User: How does a nanobody grip a site that combines exposed strand backbone, greasy side chains and charged arginines? The target is a Streptomyces peptidase A2 domain-containing protein, possibly just one domain of it.

Target: MIVPPTVGGHQHLVIDTGAEDTKCTLSSYSDRVALGRADPYLVIRIPASTRAQLYDLRAGTYDILIETGQDWDRESNTFLMPRSQRRSMQPLRLFGPHTLILTTYPVQNGDFLLTDI

Starting nanobody: DVQLVESGGGLVQPGGSLRLSCAASGFTFSDYAMGWFRQAPGKEREFIGAIAARINLIYYADSEQGRFTISRDNSKNTLYLQMNSLRPEDTAVYYCAKDSRRNDNLPLEEDFAYWGQGTLVTVSS

This is the structural model for those sequences.
Amino acid sequence: MIVPPTVGGHQHLVIDTGAEDTKCTLSSYSDRVALGRADPYLVIRIPASTRAQLYDLRAGTYDILIETGQDWDRESNTFLMPRSQRRSMQPLRLFGPHTLILTTYPVQNGDFLLTDI
Amino acid sequence: DVQLVESGGGLVQPGGSLRLSCAASGFTFSDYAMGWFRQAPGKEREFIGAIAARINLIYYADSEQGRFTISRDNSKNTLYLQMNSLRPEDTAVYYCAKDSRRNDNLPLEEDFAYWGQGTLVTVSS
């Protein structure tokens, strides 16, 4: 994880990646509304075809940024050859006792809608 | 000097369960991400999953997520792999591995630099 969560909680999030290596950024939607901007709550790089299990997350509403690419650079924590950037069309609502599954690629009946940037 | 010693392998029936352990020494265990790999006869080494150093993050390769669970106990310097619903296709030598970089919570698979000798798991009737 590139930026770990600064405040814990009891929420569980699953992130499923597709055919491409993926950088996922969660930022507090509530903080953005209240403060005009939000620092990333967590930033994680996940390999292609991988299910990441994130535990102990703070409950909240999050904006999501999904980036894919090639040639990951560990010094800058970015892809040197970026392919796509997508963001959530609606904030992720991370509440309750259930596990949410975030799919970072288009699927029929997916939990999230992403749009190209 | 980094040492990783896997144990808990053996013969198990299909549908059975097995827990592997990896005892670590020679480094500050809690500062490093740890991973599990396996190599079946005649196949290339396969990534199973990894667990982060300082946060509760675990990630698994696609097909093993529902049957395998990775955990760590930093007080015992030990990494675990719980394998359930075992199938003959899970027969392999299982390796634990250490990330080369301190406090890197999400290494690339090629960043795992130190390996144990492996423990054999055989799933057969």

Reply: It has to match hydrogen bonding, shape and charge together. Every structure and binding effect here is computed, not measured. The nanobody's CDR2 and adjoining framework pair with the target's backbone between Ser49 and Tyr55, while CDR3 meets target Arg45 and Arg74.

Numbering is sequential along each chain, not an antibody scheme. Replacements are always in the binder, and each variant is built on and compared with the incumbent, the best design so far.

User: Leucine 108 to glycine with aspartate 111 to glutamate would impair recognition. True?

Reply: Not true; predicted recognition stays steady, so the incumbent remains. In CDR3, glycine gives up most of the packing against target Arg45, while glutamate keeps the salt bridge to target Arg74 and adds one to Arg45. These effects may cancel.

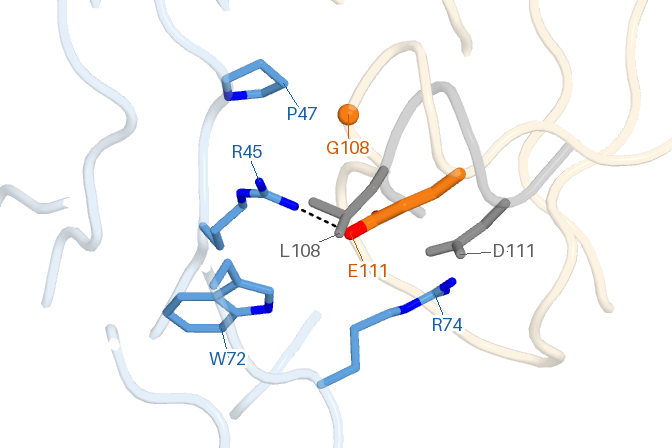
Leucine 108 to glycine and aspartate 111 to glutamate near target Arg45 and Arg74, with old side chains gray, new ones orange and target residues blue. Only one of the repeated predictions is pictured each time, with dashes for its possible hydrogen bonds; some don't hold up in repeat predictions, and the text doesn't count them.

User: Consider leucine 57 to valine with aspartate 111 to arginine. Does that raise, lower or preserve binding?

Reply: It lowers predicted binding, and no reliable pose emerges. Binder Leu57 rests against target Leu54, and Asp111 pairs with target Arg74. Turning that attraction into repulsion is a plausible cause.

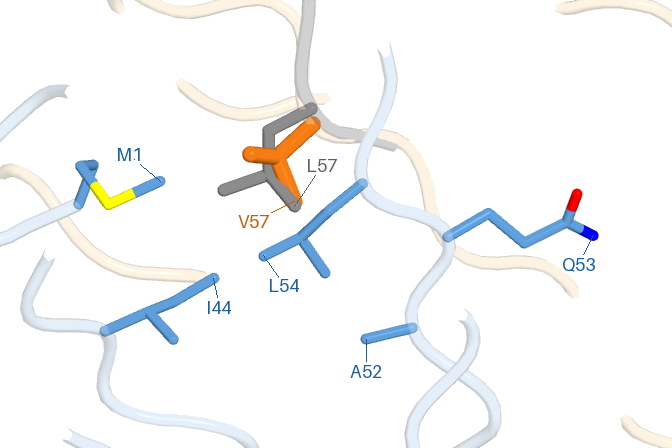
Leucine 57 to valine near target Ile44 and Leu54.

User: Would isoleucine 55 to leucine with asparagine 56 to valine be preferred over the incumbent?

Reply: No, the incumbent is predicted to bind better. Its CDR2 Ile55 touches target Met1 and Pro4, and its Asn56 hydrogen-bonds to target Asp56. Valine's side chain cannot make that bond, though the variant's uncertain placement leaves the cause open.

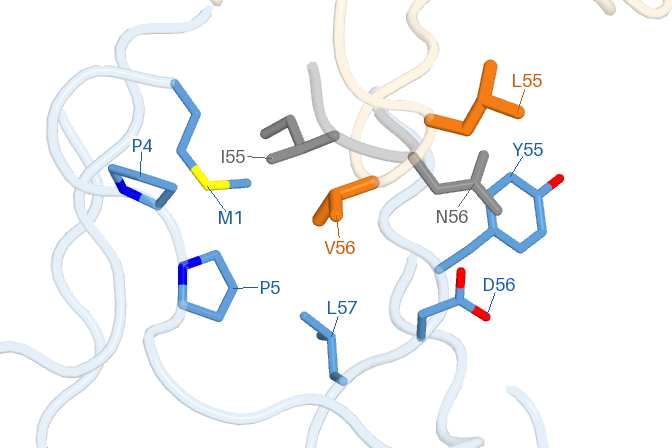
Isoleucine 55 to leucine and asparagine 56 to valine near target Pro4 and Asp56.

User: Leucine 57 to aspartate with isoleucine 58 to threonine would impair recognition. True?

Reply: True, predicted recognition suffers greatly, with no dependable pose. The incumbent's Leu57 meets target Leu54, and its Ile58 pairs with the backbone of target Gln53. A charge beside that greasy patch is probably costly.

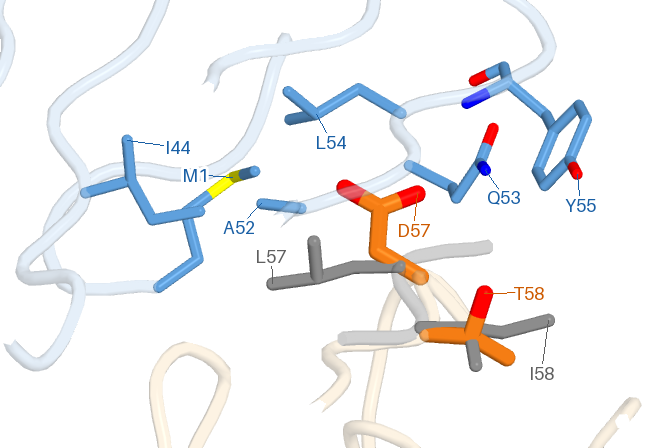
Leucine 57 to aspartate and isoleucine 58 to threonine, overlaid on the earlier pose near target Gln53 and Leu54.

User: Consider tyrosine 59 to arginine with leucine 108 to glutamate. Does binding rise, fall or hold?

Reply: Predicted binding falls sharply. Tyr59 in CDR2 lies against target Pro47, Thr50 and Ala52, and binder Leu108 against target Arg45. Charged replacements may disrupt this packing, but the variant cannot be placed confidently.

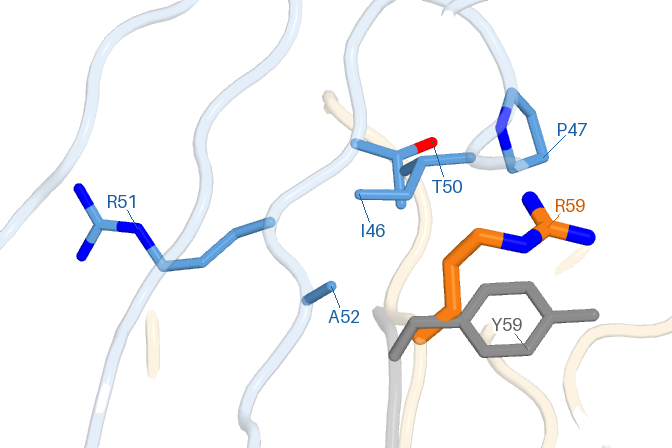
Tyrosine 59 to arginine, overlaid on the earlier pose near target Pro47, Thr50 and Ala52.

User: Would isoleucine 55 to tyrosine with leucine 57 to valine be preferred?

Reply: Yes, it is predicted to bind far better and becomes the incumbent. Binder Tyr55 keeps the contact with target Pro4 but not Met1, and Val57 still meets target Leu54. Binder Tyr59 trades target Pro47 for Ile44 and Ile46, suggesting better hydrophobic seating. Neither replacement can take sole credit.

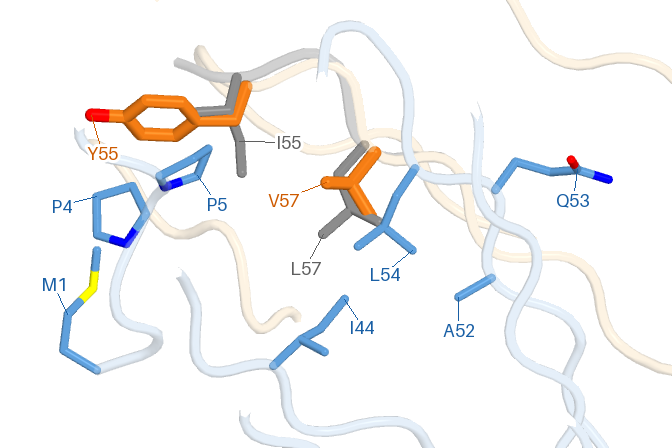
Isoleucine 55 to tyrosine and leucine 57 to valine near target Pro4 and Leu54.

User: Arginine 102 to glutamate with leucine 106 to serine would impair recognition. True?

Reply: Not true; predicted recognition improves, and both CDR3 replacements carry forward. Binder Leu106 touches target Ile2, Arg45 and Trp72; serine instead meets Met1 and Arg45 and hydrogen-bonds to that arginine's backbone. Position 102 makes no stable contact either way, although its charge reversal could contribute.

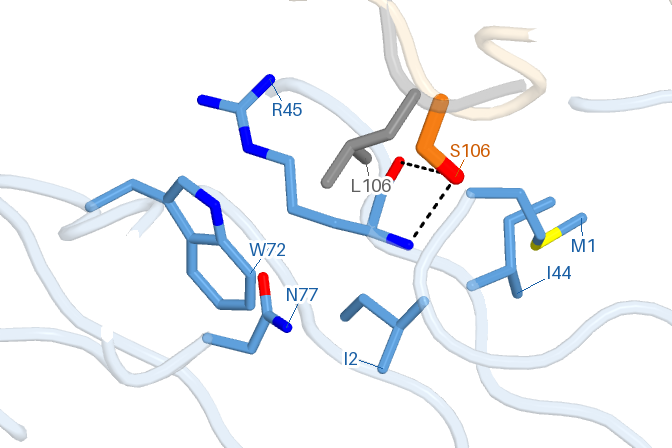
Leucine 106 to serine near target Met1, Arg45 and Trp72.

User: Consider isoleucine 58 to threonine with tyrosine 59 to glutamate. Does that raise, lower or preserve binding?

Reply: It greatly lowers predicted binding, leaving no trustworthy pose. Binder Ile58 pairs with target Gln53, while Tyr59 covers target Ile44, Ile46, Thr50 and Ala52. That largely nonpolar surface probably suits a carboxylate poorly.

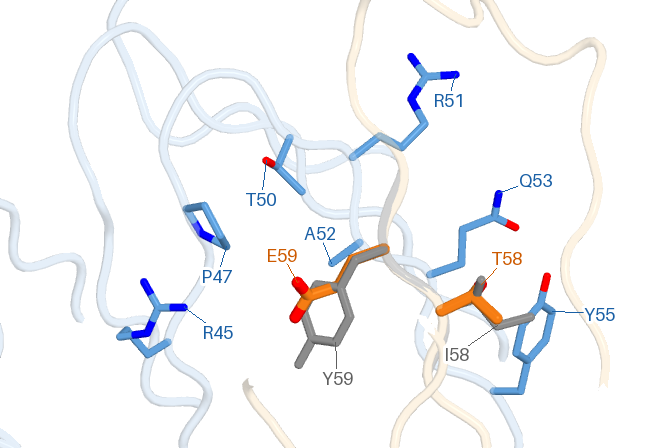
Isoleucine 58 to threonine and tyrosine 59 to glutamate near target Thr50, Ala52 and Gln53.

User: Would valine 57 to leucine with asparagine 105 to aspartate be preferred?

Reply: No, the incumbent is expected to bind better. Leucine reaches target Ile44 as well as Leu54, and CDR3 position 105 still touches target Met1. Binder Tyr55 loses target Pro5, but the contacts do not clearly explain the decline.

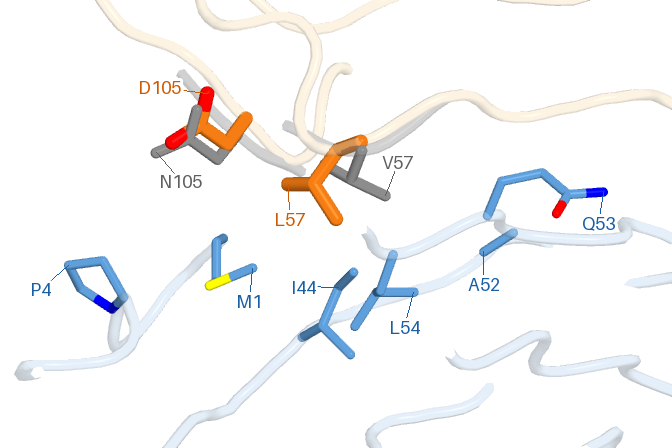
Valine 57 to leucine and asparagine 105 to aspartate near target Met1, Ile44 and Leu54.

User: Asparagine 56 to arginine with aspartate 104 to phenylalanine would impair recognition. True?

Reply: Not true; modelled recognition holds, and the incumbent stays. Arginine keeps the backbone pairing with target Tyr55 and turns the hydrogen bond to target Asp56 into a salt bridge. In CDR3, phenylalanine exchanges a salt bridge with target Arg74 for packing against target Pro4, and Asn105 leaves target Met1. Gains may offset losses.

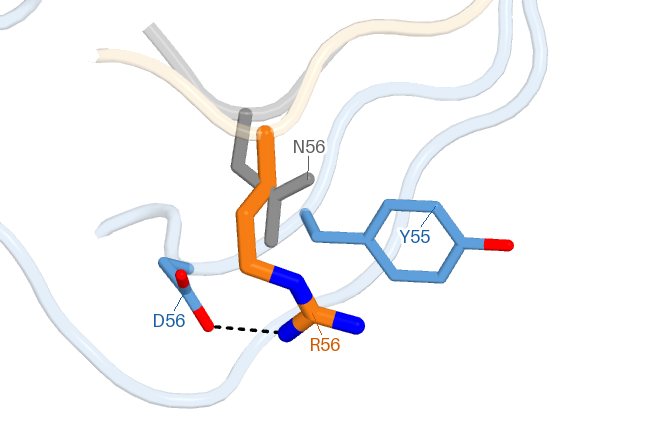
Asparagine 56 to arginine near target Tyr55 and Asp56.

User: Consider glutamate 102 to proline with serine 106 to glycine. Does binding rise, fall or hold?

Reply: Predicted binding holds, so neither is adopted. Position 102 still lacks a lasting contact. Glycine only grazes target Met1 and loses the hydrogen bond to target Arg45, suggesting that bond is dispensable.

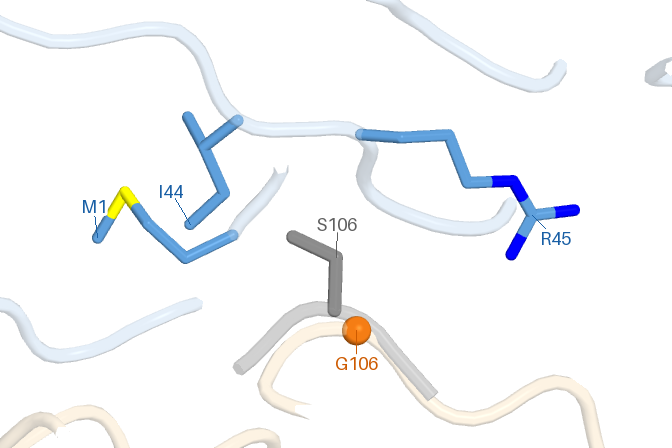
Serine 106 to glycine near target Met1 and Arg45.

User: Would tyrosine 55 to phenylalanine with valine 57 to tryptophan be preferred?

Reply: No; neither design is predicted to bind better. Phenylalanine loses tyrosine's contacts with target Met1, Pro5 and Leu57. Tryptophan may compensate, reaching beyond target Leu54 to Leu42, Ile44 and Leu57 and hydrogen-bonding to the backbone of target Tyr55.

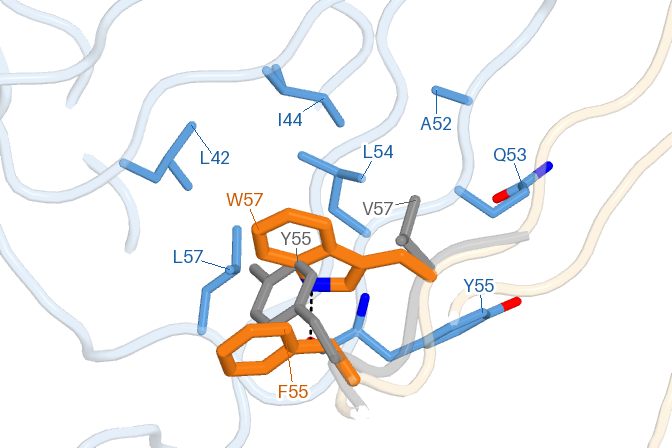
Tyrosine 55 to phenylalanine and valine 57 to tryptophan near target Leu42, Ile44 and Leu54.

User: Valine 57 to isoleucine with isoleucine 58 to valine would impair recognition. True?

Reply: Not true; computed recognition is about level, and the incumbent stands. Isoleucine adds target Met1 and Ile44 to the Leu54 contact without evident benefit. Valine keeps the backbone bond to target Gln53, consistent with both branched residues suiting a strand.

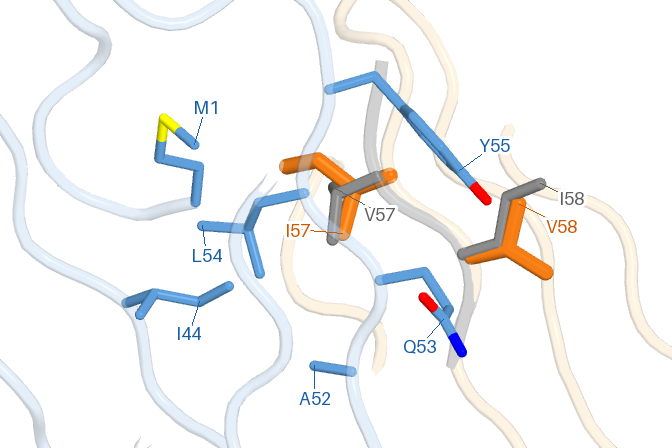
Valine 57 to isoleucine and isoleucine 58 to valine near target Ile44, Gln53 and Leu54.

User: Consider tyrosine 59 to alanine with leucine 108 to valine. Does that raise, lower or preserve binding?

Reply: It lowers predicted binding steeply. Alanine retains target Ala52 but loses Ile44, Ile46 and Thr50. Valine retains target Arg45 and Trp72 but loses Arg74. The missing ring is a likely cause, though its effect is not isolated.

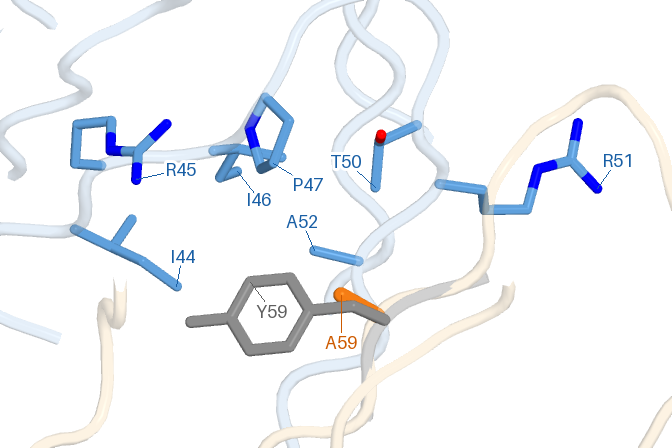
Tyrosine 59 to alanine near target Ile44, Ile46 and Ala52.

User: Would tyrosine 55 to glutamate with valine 57 to isoleucine be preferred?

Reply: No; predicted binding is about equal. Glutamate gives up target Met1, Pro5 and Leu57, while isoleucine touches target Ile44 alongside Leu54. Either the added packing compensates or this tyrosine contributes little.

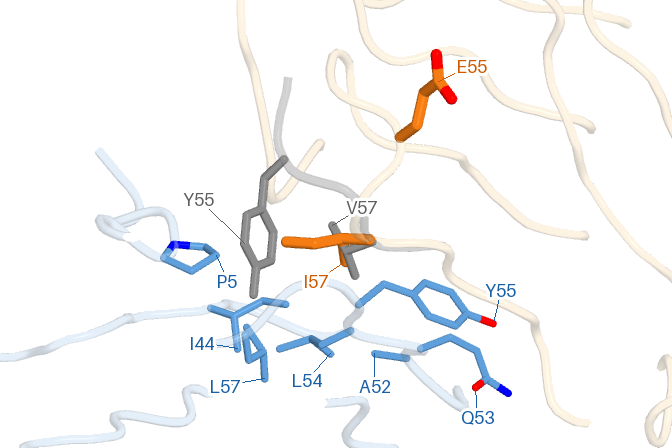
Tyrosine 55 to glutamate and valine 57 to isoleucine near target Pro5, Ile44 and Leu54.

User: Aspartate 104 to serine with aspartate 111 to asparagine would impair recognition. True?

Reply: True, predicted recognition is severely impaired. Both salt bridges to target Arg74 vanish, and neither new residue makes a stable contact. Binder Ser106 also loses its bond to target Arg45, and Leu108 leaves target Trp72, although Pro107 gains target Pro47. The acids appear to anchor CDR3.

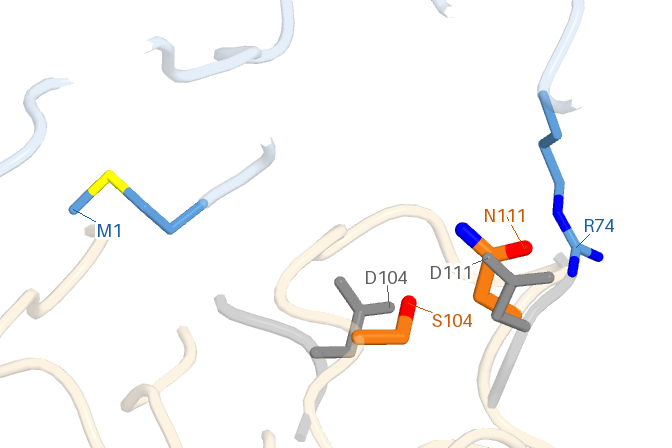
Aspartate 104 to serine and aspartate 111 to asparagine near target Met1 and Arg74.

User: Consider valine 57 to leucine with serine 106 to aspartate. Does binding rise, fall or hold?

Reply: Predicted binding falls. Leucine adds target Met1 and Ile44, while aspartate trades target Met1 and Arg45 for Ile2 and a backbone hydrogen bond to Arg74. Binder Tyr59 gains a bond to the backbone of target Arg45. These contacts offer no clear explanation.

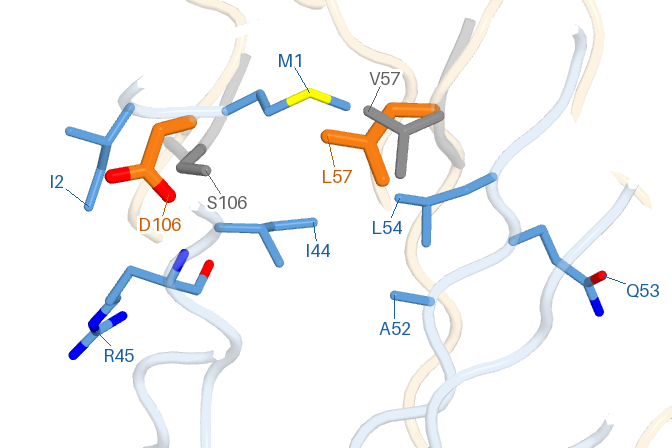
Valine 57 to leucine and serine 106 to aspartate near target Ile2, Arg45 and Leu54.

User: Which design is best overall?

Reply: The incumbent carrying isoleucine 55 to tyrosine, leucine 57 to valine, arginine 102 to glutamate and leucine 106 to serine. It is predicted to bind far better than the start, with a confidently modelled interface.

Final nanobody: DVQLVESGGGLVQPGGSLRLSCAASGFTFSDYAMGWFRQAPGKEREFIGAIAARYNVIYYADSEQGRFTISRDNSKNTLYLQMNSLRPEDTAVYYCAKDSRENDNSPLEEDFAYWGQGTLVTVSS

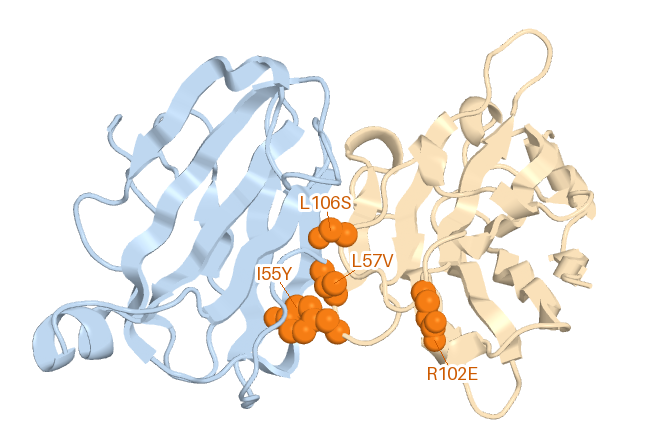
The final complex, with the target pale blue, the binder pale orange and side chains that differ from the start as orange spheres.

User: What does this target want from a binder?

Reply: The predictions favor backbone pairing through binder positions 56, 58, 60 and 62, with tyrosine at 59 covering target Ile44 and Ile46. They favor a hydrophobic residue at 57 against target Leu54: valine, isoleucine and tryptophan all serve, whereas both variants restoring leucine fare worse. In CDR3, they favor an acid facing target Arg74; one variant manages with Asp111 alone. Binder position 55 is permissive, and serine or glycine fits at 106.

Because replacements come in pairs, individual roles remain inferences. The changes to avoid appear to be stripping the ring from 59, placing an acid at 57, reversing the charge at 111, and removing the acids at 104 and 111 together.